The target was a DUF3617 family protein from Pseudorhodoplanes sp., and the sequence used may represent one domain of it.

Target sequence: MKVPRGAVSIHSGCPVAPCACRATLAAMLGSLLLIRAAGAVEAVRPGQWRITTRVLMNGTTMPAEVKTRCLTAEQAGDPARTFSPEVASVNTACERLDQKLDRGRLTWRMRCRGQIDIDVAGEFNFDSPERYIATVRTKAFMAGRPVADSSAAIEGVHAGPCP

The site lay mainly on β-strands and their adjoining loops, where methionines, valines and other nonpolar side chains were interspersed with threonines and bordered by charged residues. The starting design was an 85-residue minibinder that approached this surface with two helices.

Starting sequence: MSEKQRRFSRILKTFFKMLDKQVDELDGKLNREEARLLAQANFASLLMVMPDVDDDQYEEYDEKLEKFLDKVERKRKKKKKKKKK

Here is the predicted structure of the unmutated complex.
Amino acid sequence: MKVPRGAVSIHSGCPVAPCACRATLAAMLGSLLLIRAAGAVEAVRPGQWRITTRVLMNGTTMPAEVKTRCLTAEQAGDPARTFSPEVASVNTACERLDQKLDRGRLTWRMRCRGQIDIDVAGEFNFDSPERYIATVRTKAFMAGRPVADSSAAIEGVHAGPCP
Amino acid sequence: MSEKQRRFSRILKTFFKMLDKQVDELDGKLNREEARLLAQANFASLLMVMPDVDDDQYEEYDEKLEKFLDKVERKRKKKKKKKKK
């Protein structure tokens, strides 16, 4: 097999002291830590939230559901976990395919396999620490055949301290 | 009955009306077990956005489900009787 001479030759002309390169990377990581501190401004406010959900299912509009949810400081400080569905189902194997939180926008996908297969996609936009808008789309299958198609529009508004 | 229970009951009413329409569009082609799976698939979809369903709400779903399945069976038998005439 041929020797990979190009990669070695390139690094032969580069900095001889890897510690100096590592020190430079450490300085950049320090700057990223400052950016991380600024990201705390996008934190969800703890307290009581009023959540309105409207579902369109197979072309039928469901009555709106309004509920309240008390978020602890721990829950509000971890919106990716708090606003992603719980995957611990008793009889359904679910896995989160991806999850990304970037500048107040949380997206995730989940897939469940079992007697009923379910694909779920969520998008949450945290307009402020006191309000978010979300969409959750769900498709369900029986033996590969689509049998349910739903889209939920969700609004959360902070409503004060928990009771 | 709590306000939470009343809101869920209205959702279930609309949910089963939707399922009645789906079954009617299939014109007697679903047997009882296939109709049960259709209801379960749609209810699972609904639960993905309504995670706080309690035991009383599940009991109400189960009651309405059995009524829905009985209706499907009655409609299927009625169509078979018309075809035999």

Its first helix ran past the target from Met57 to Val66, while its second lay across the strands and reached the loop bearing target Ile116. All structures and outcomes described here were computed, and none was confirmed by experiment. Each round altered the best design so far, termed the incumbent, and was judged against it.

The first round combined Thr14Tyr in the first helix with Asn42Met in the second, and predicted binding was greatly reduced. Thr14 had rested on target Met62 and Pro63, while Asn42 had hydrogen-bonded to target Asn58 and the backbone of Val147. Methionine cannot reproduce the bonding of an amide, and tyrosine needs far more room than threonine. Either could have mattered, but the variant could not be placed reliably enough to interpret its contacts.

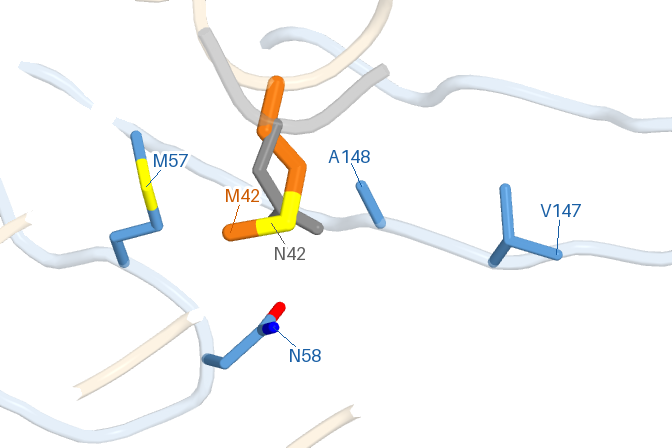
Asn42Met near target Met57, Asn58, Val147 and Ala148, with the old side chain gray, the new one orange and target residues blue. Here and below, any dashes link polar atoms that lie close in one sampled model; only those that persist from model to model count as bonds in the text.

Phe15Ile with Leu37His, again one substitution in each helix, was predicted to be very damaging. Phe15 had lain against target Met57, whereas isoleucine only grazed Met62. His37 kept the contact with target Gln115 but exchanged Met142 for Ile116, and the binder shifted. Both substitutions plausibly weakened nonpolar packing.

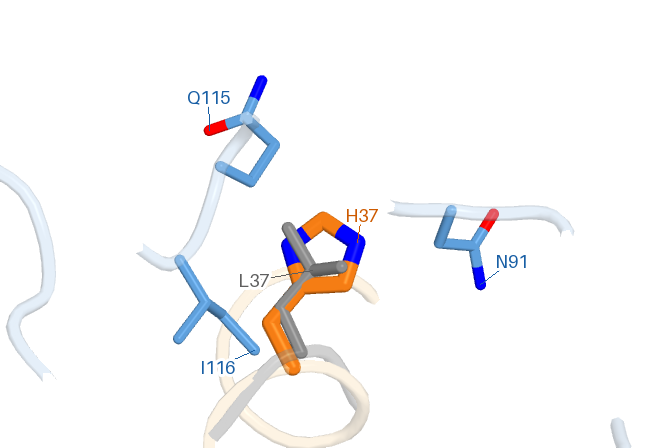
Leu37His near target Asn91, Gln115 and Ile116, with the old binder laid onto the new pose.

Arg10Lys in the first helix and Pro51Gln in the loop after the second were predicted to be harmless, though they did not displace the incumbent. Before and after, these positions only brushed target Pro63 and Lys67, respectively, which probably explains their tolerance. The salt bridge from binder Arg7 to target Glu65 disappeared without evident cost.

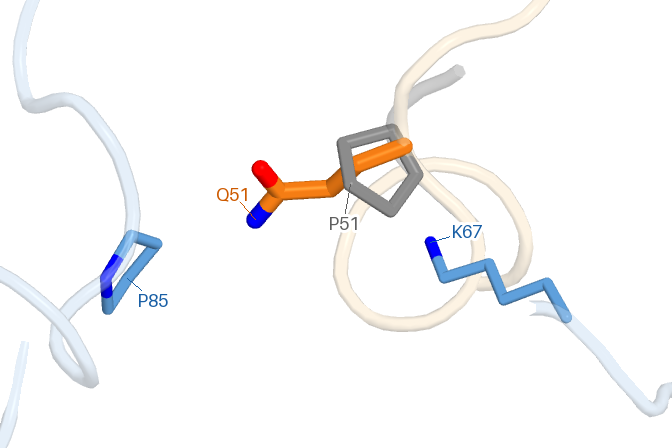
Pro51Gln with target Lys67 and Pro85.

The neighbouring substitutions Ala41Asn and Asn42Tyr gave a far poorer predicted binder. Asn41 touched target Ile118 as well as Ile116, placing a polar amide against nonpolar groups. Tyr42 reached target Met57 and the backbone of Asp149 but gave up the bonds to Asn58 and Val147. The pose moved, suggesting that the larger pair did not fit the original arrangement.

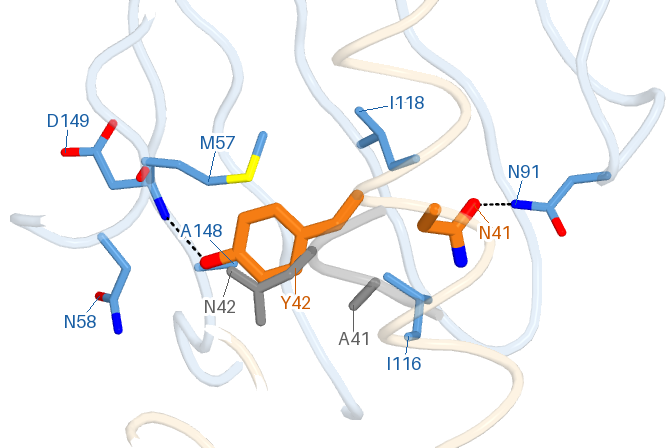
Asn42Tyr and Ala41Asn among target Met57, Asn58, Ile116, Ile118 and Asp149.

With Phe15Tyr and Pro51Asn, predicted binding was essentially unchanged, and the incumbent stayed. Tyrosine preserved the packing on target Met57 that isoleucine had lost, consistent with a preference for an aromatic ring. Asn51 remained marginal to target Lys67. Binder Arg7 lost both its salt bridge and its bond to the target backbone, again with little effect.

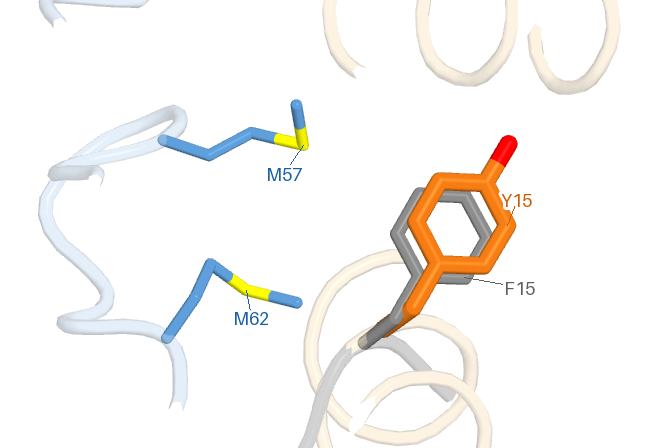
Phe15Tyr beside target Met57 and Met62.

Arg7Tyr together with Leu46Val was predicted to bind much worse. Tyr7 traded the interactions with target Glu65 and Val66 for packing along Pro63 to Glu65 and a bond to the Pro63 backbone. In the second helix, Leu46 had covered target Val55 and Met57, but the shorter valine scarcely reached Met57. Since the bonds of Arg7 had already seemed dispensable, this lost packing was the likelier cause, although the tyrosine could not be excluded.

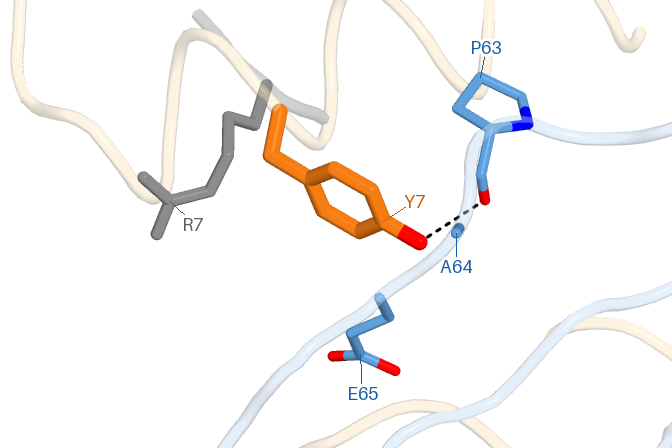
Arg7Tyr near target Pro63, Ala64 and Glu65, with the old binder laid onto the new pose.

The next round paired Lys29Glu, in the loop between the helices, with Val49Ala at the end of the second helix. The pair was predicted to be advantageous and became the incumbent. Position 29 made no persistent target contact with either charge. Val49 had packed on target Thr53, Val136 and Ala152, whereas alanine touched the strands only lightly, and binder Met50 now settled on target Thr53. A smaller side chain may have let its neighbour approach, but the two substitutions were not tested separately.

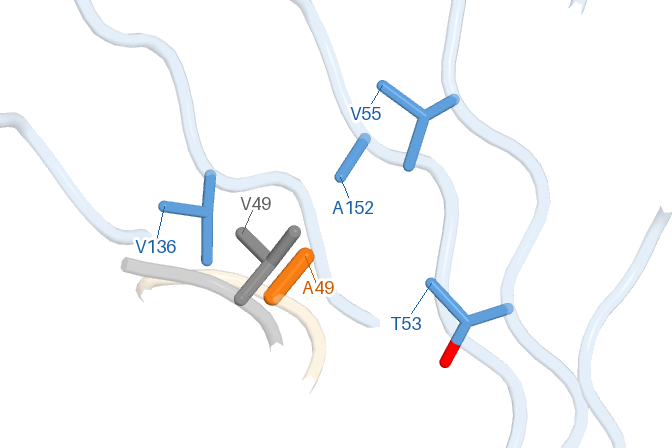
Val49Ala with target Thr53, Val55, Val136 and Ala152.

Ser45Asn and Met48Gln, both in the second helix, were predicted to be very harmful. Ser45 had sat against target Thr138, and asparagine added hydrogen bonds to Thr138 and Ser150. Gln48 abandoned the packing of methionine on target Val120, retaining only a backbone-mediated bond to Lys67. The binder shifted and lost contacts with target Pro63, Val55 and Thr53, so the new bonds apparently did not repay the disturbed packing.

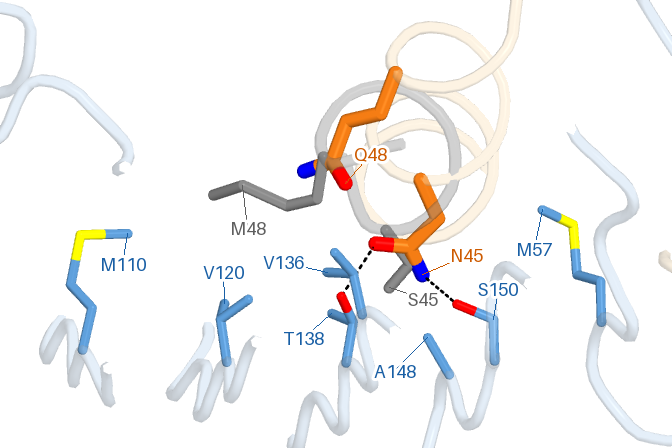
Ser45Asn and Met48Gln among target Met110, Val120, Thr138 and Ser150.

Introducing Glu34Pro and Ala41Gly into the second helix produced a poorer predicted binder. Position 34 remained at the fringe of target Met142, while glycine removed the methyl group that had rested on target Ile116. Both proline and glycine can also destabilize a helix, which may have contributed.

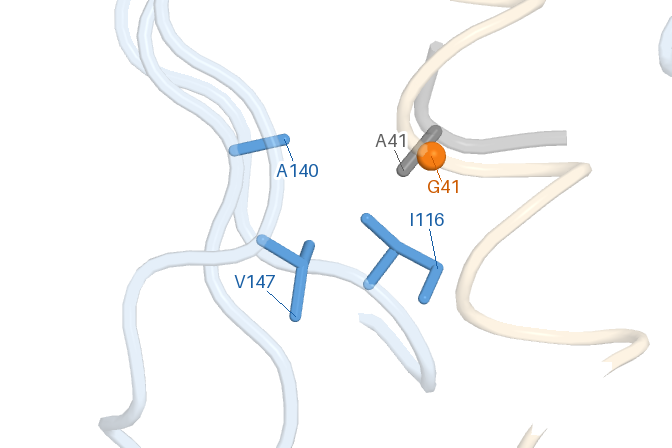
Ala41Gly with target Ile116, Ala140 and Val147.

When Ile11Asn in the first helix accompanied Ser45Asn, predicted binding was sharply reduced. Ile11 had packed on target Pro63 and Glu65; asparagine kept the former contact and hydrogen-bonded to the latter. Asn45 again bonded to target Thr138, and again the pose moved, this time separating binder Ala41 from target Ile116. The recurrence suggested that position 45 had little spare room.

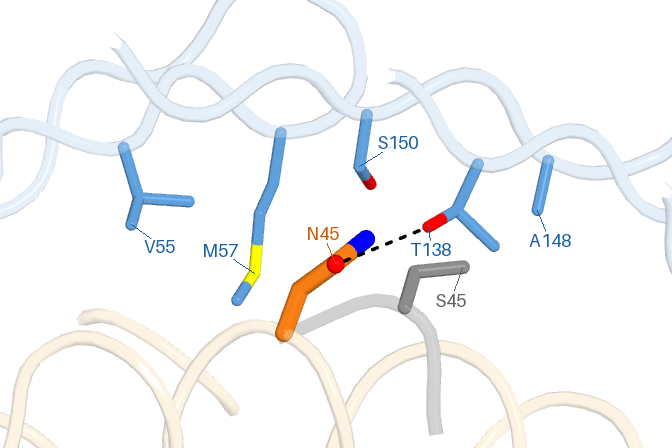
Ser45Asn near target Met57, Thr138, Ala148 and Ser150.

Asn42Thr with Asp52Lys, the latter in the loop after the second helix, was predicted to bind far worse. Threonine packed on target Met57 and Ala148 but made neither hydrogen bond of Asn42. Asp52 had only skimmed target Lys67 in the incumbent, and lysine, possibly repelled, made no lasting contact. All three replacements of Asn42 had thus accompanied large predicted losses, implicating its amide, although each came with a second substitution.

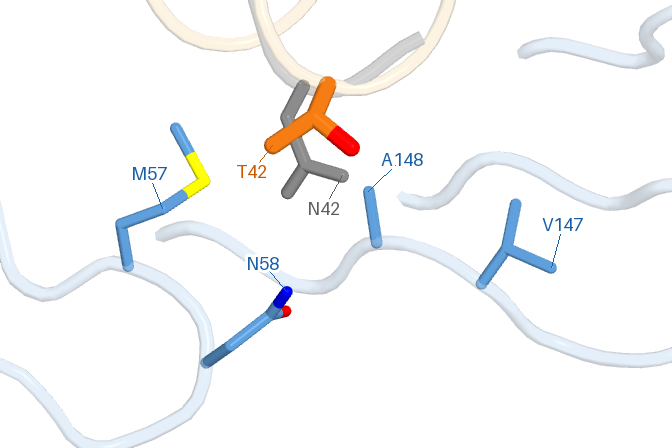
Asn42Thr with target Met57, Asn58, Val147 and Ala148.

Lys4Glu near the start of the first helix and Met48Phe in the second were predicted to be helpful, and both were carried forward in a new incumbent. Lys4 had made no stable contact, whereas glutamate lay against target Lys67 and bonded to the Thr68 backbone. Phe48 extended the contact with target Val120 to Pro85 and Ile118, and binder Asp52 gained a salt bridge to target Arg69. The ring probably filled this nonpolar patch better than methionine or glutamine, while the acid suited its basic surroundings.

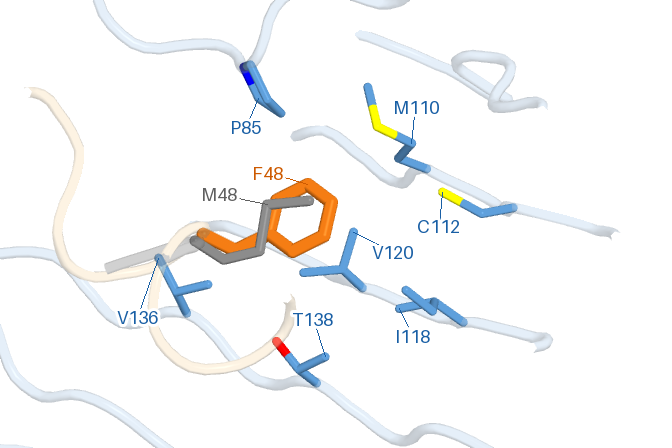
Met48Phe among target Pro85, Met110, Ile118 and Val120.

Phe8Pro with Glu29Tyr was predicted to be damaging. Phe8 had only grazed target Glu65, and neither new residue held a target contact. However, binder Glu4 lost both its interactions and Arg7 left target Val66, suggesting that proline had distorted the beginning of the first helix.

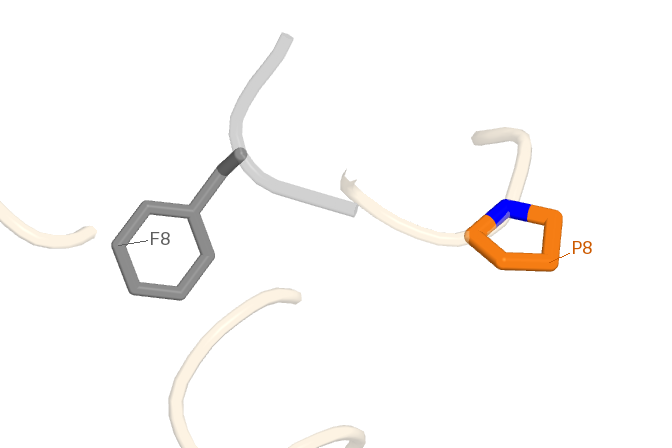
Phe8Pro, with the old binder laid onto the new pose and no target residue close enough to be drawn.

Arg7Gln and Leu26Met, both in the first helix, were predicted to be tolerated, leaving the incumbent in place. Arg7 had lain near the like charge of target Arg50. Glutamine removed that pairing, packed on target Glu65 and Val66, and bonded to the Val66 backbone, while Met26 drew closer to target Arg145. These gains may have been offset by the lost bonds of binder Glu4 and Asp52 to target Thr68 and Arg69.

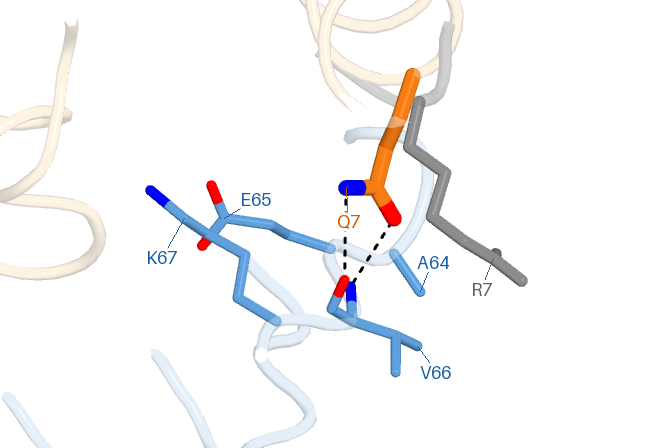
Arg7Gln beside target Ala64, Glu65, Val66 and Lys67.

Pairing Glu4Ser with Arg7Gln also left predicted binding about unchanged, and neither was kept. Gln7 made the same contacts as before, but serine relinquished target Lys67 and Thr68. Glu4 therefore seemed dispensable, at least alongside Gln7, which pointed indirectly to Phe48 as the larger contributor to the earlier gain.

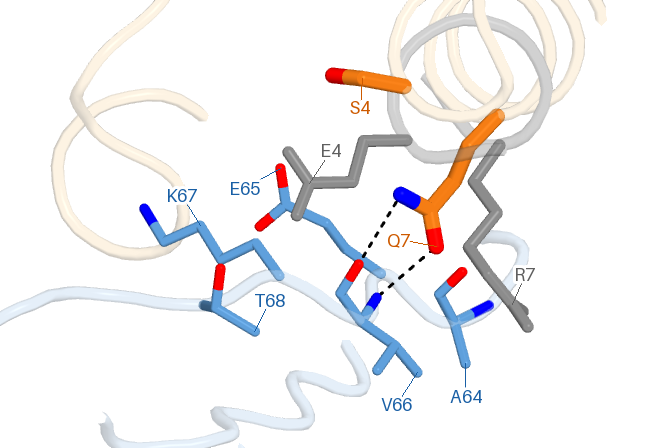
Arg7Gln and Glu4Ser near target Glu65, Val66, Lys67 and Thr68.

Ile11Asp with Leu38Phe yielded a much poorer predicted binder. Aspartate lost the packing on target Pro63 and Glu65 and placed a negative charge beside that same glutamate. In the second helix, Phe38 contacted target Val147 as leucine had, although binder Gln22 lost its bond to that residue's backbone. Repulsion and lost packing at position 11 offered the simpler explanation.

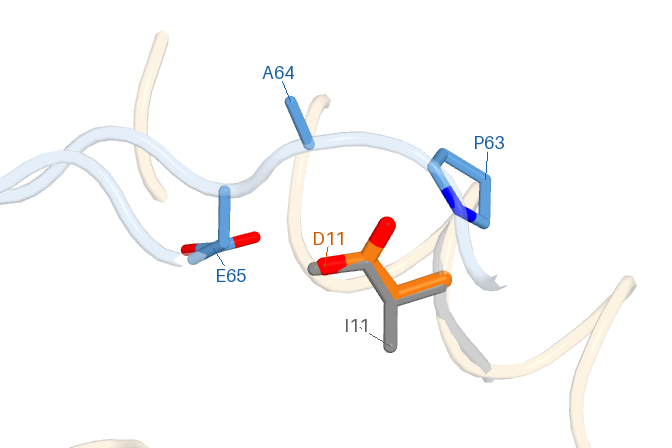
Ile11Asp near target Pro63, Ala64 and Glu65, with the old binder laid onto the new pose.

Phe8Ile and Ile11Val were together predicted to be harmful. Ile8 gained packing on target Glu65, but Val11, shorter by one carbon, lost it and retained only Pro63. Binder Glu4 also lost its bond to target Thr68. Together with the asparagine and aspartate variants, this suggested that position 11 needed both nonpolar character and sufficient length.

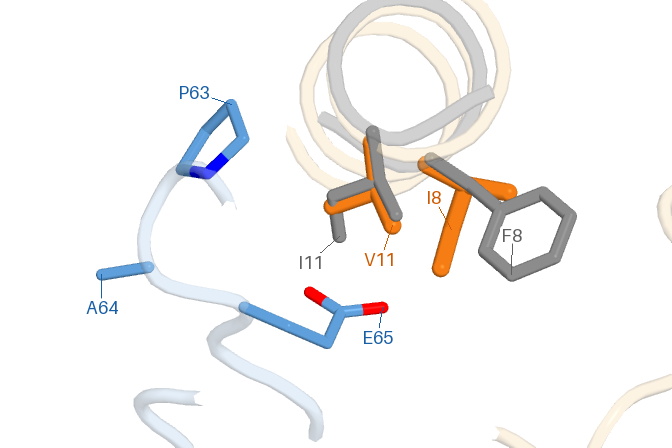
Ile11Val and Phe8Ile with target Pro63, Ala64 and Glu65.

The best design overall carried Lys4Glu, Lys29Glu, Met48Phe and Val49Ala. It was predicted to bind better than the starting design, with a confidently modelled interface.

Final sequence: MSEEQRRFSRILKTFFKMLDKQVDELDGELNREEARLLAQANFASLLFAMPDVDDDQYEEYDEKLEKFLDKVERKRKKKKKKKKK

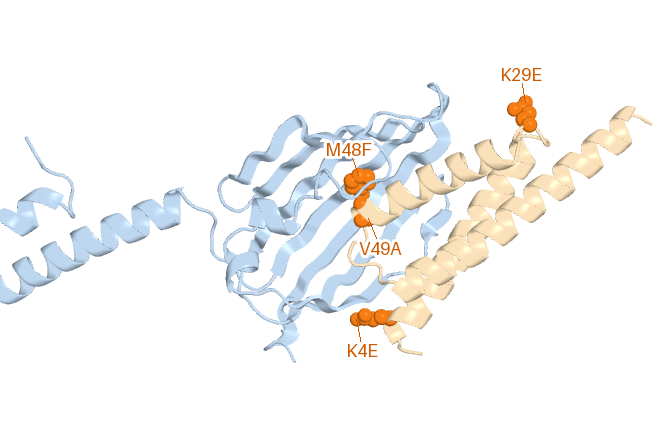
The whole final complex, with the target pale blue, the binder pale orange and side chains that differ from the start as orange spheres.

Because substitutions came in pairs, preferences at single positions remained inferences. The predictions favored nonpolar packing around a precise polar anchor, binder Asn42, bonded to target Asn58 and the Val147 backbone. In the first helix they favored isoleucine at position 11 against target Pro63 and Glu65, and an aromatic ring at 15 against Met57. In the second they favored leucines at 37 and 46, phenylalanine at 48 over target Pro85, Ile118 and Val120, and small residues at the close approaches: alanine at 41 and 49 and serine at 45. Binder positions 4, 7, 10, 26 and 51 accepted some variation. The predictions disfavored replacing Asn42, enlarging positions 41 or 45, shortening or adding polarity to the nonpolar contacts at 11 and 46 or 48, placing an acid at position 11 beside target Glu65, and introducing proline or glycine into the helices.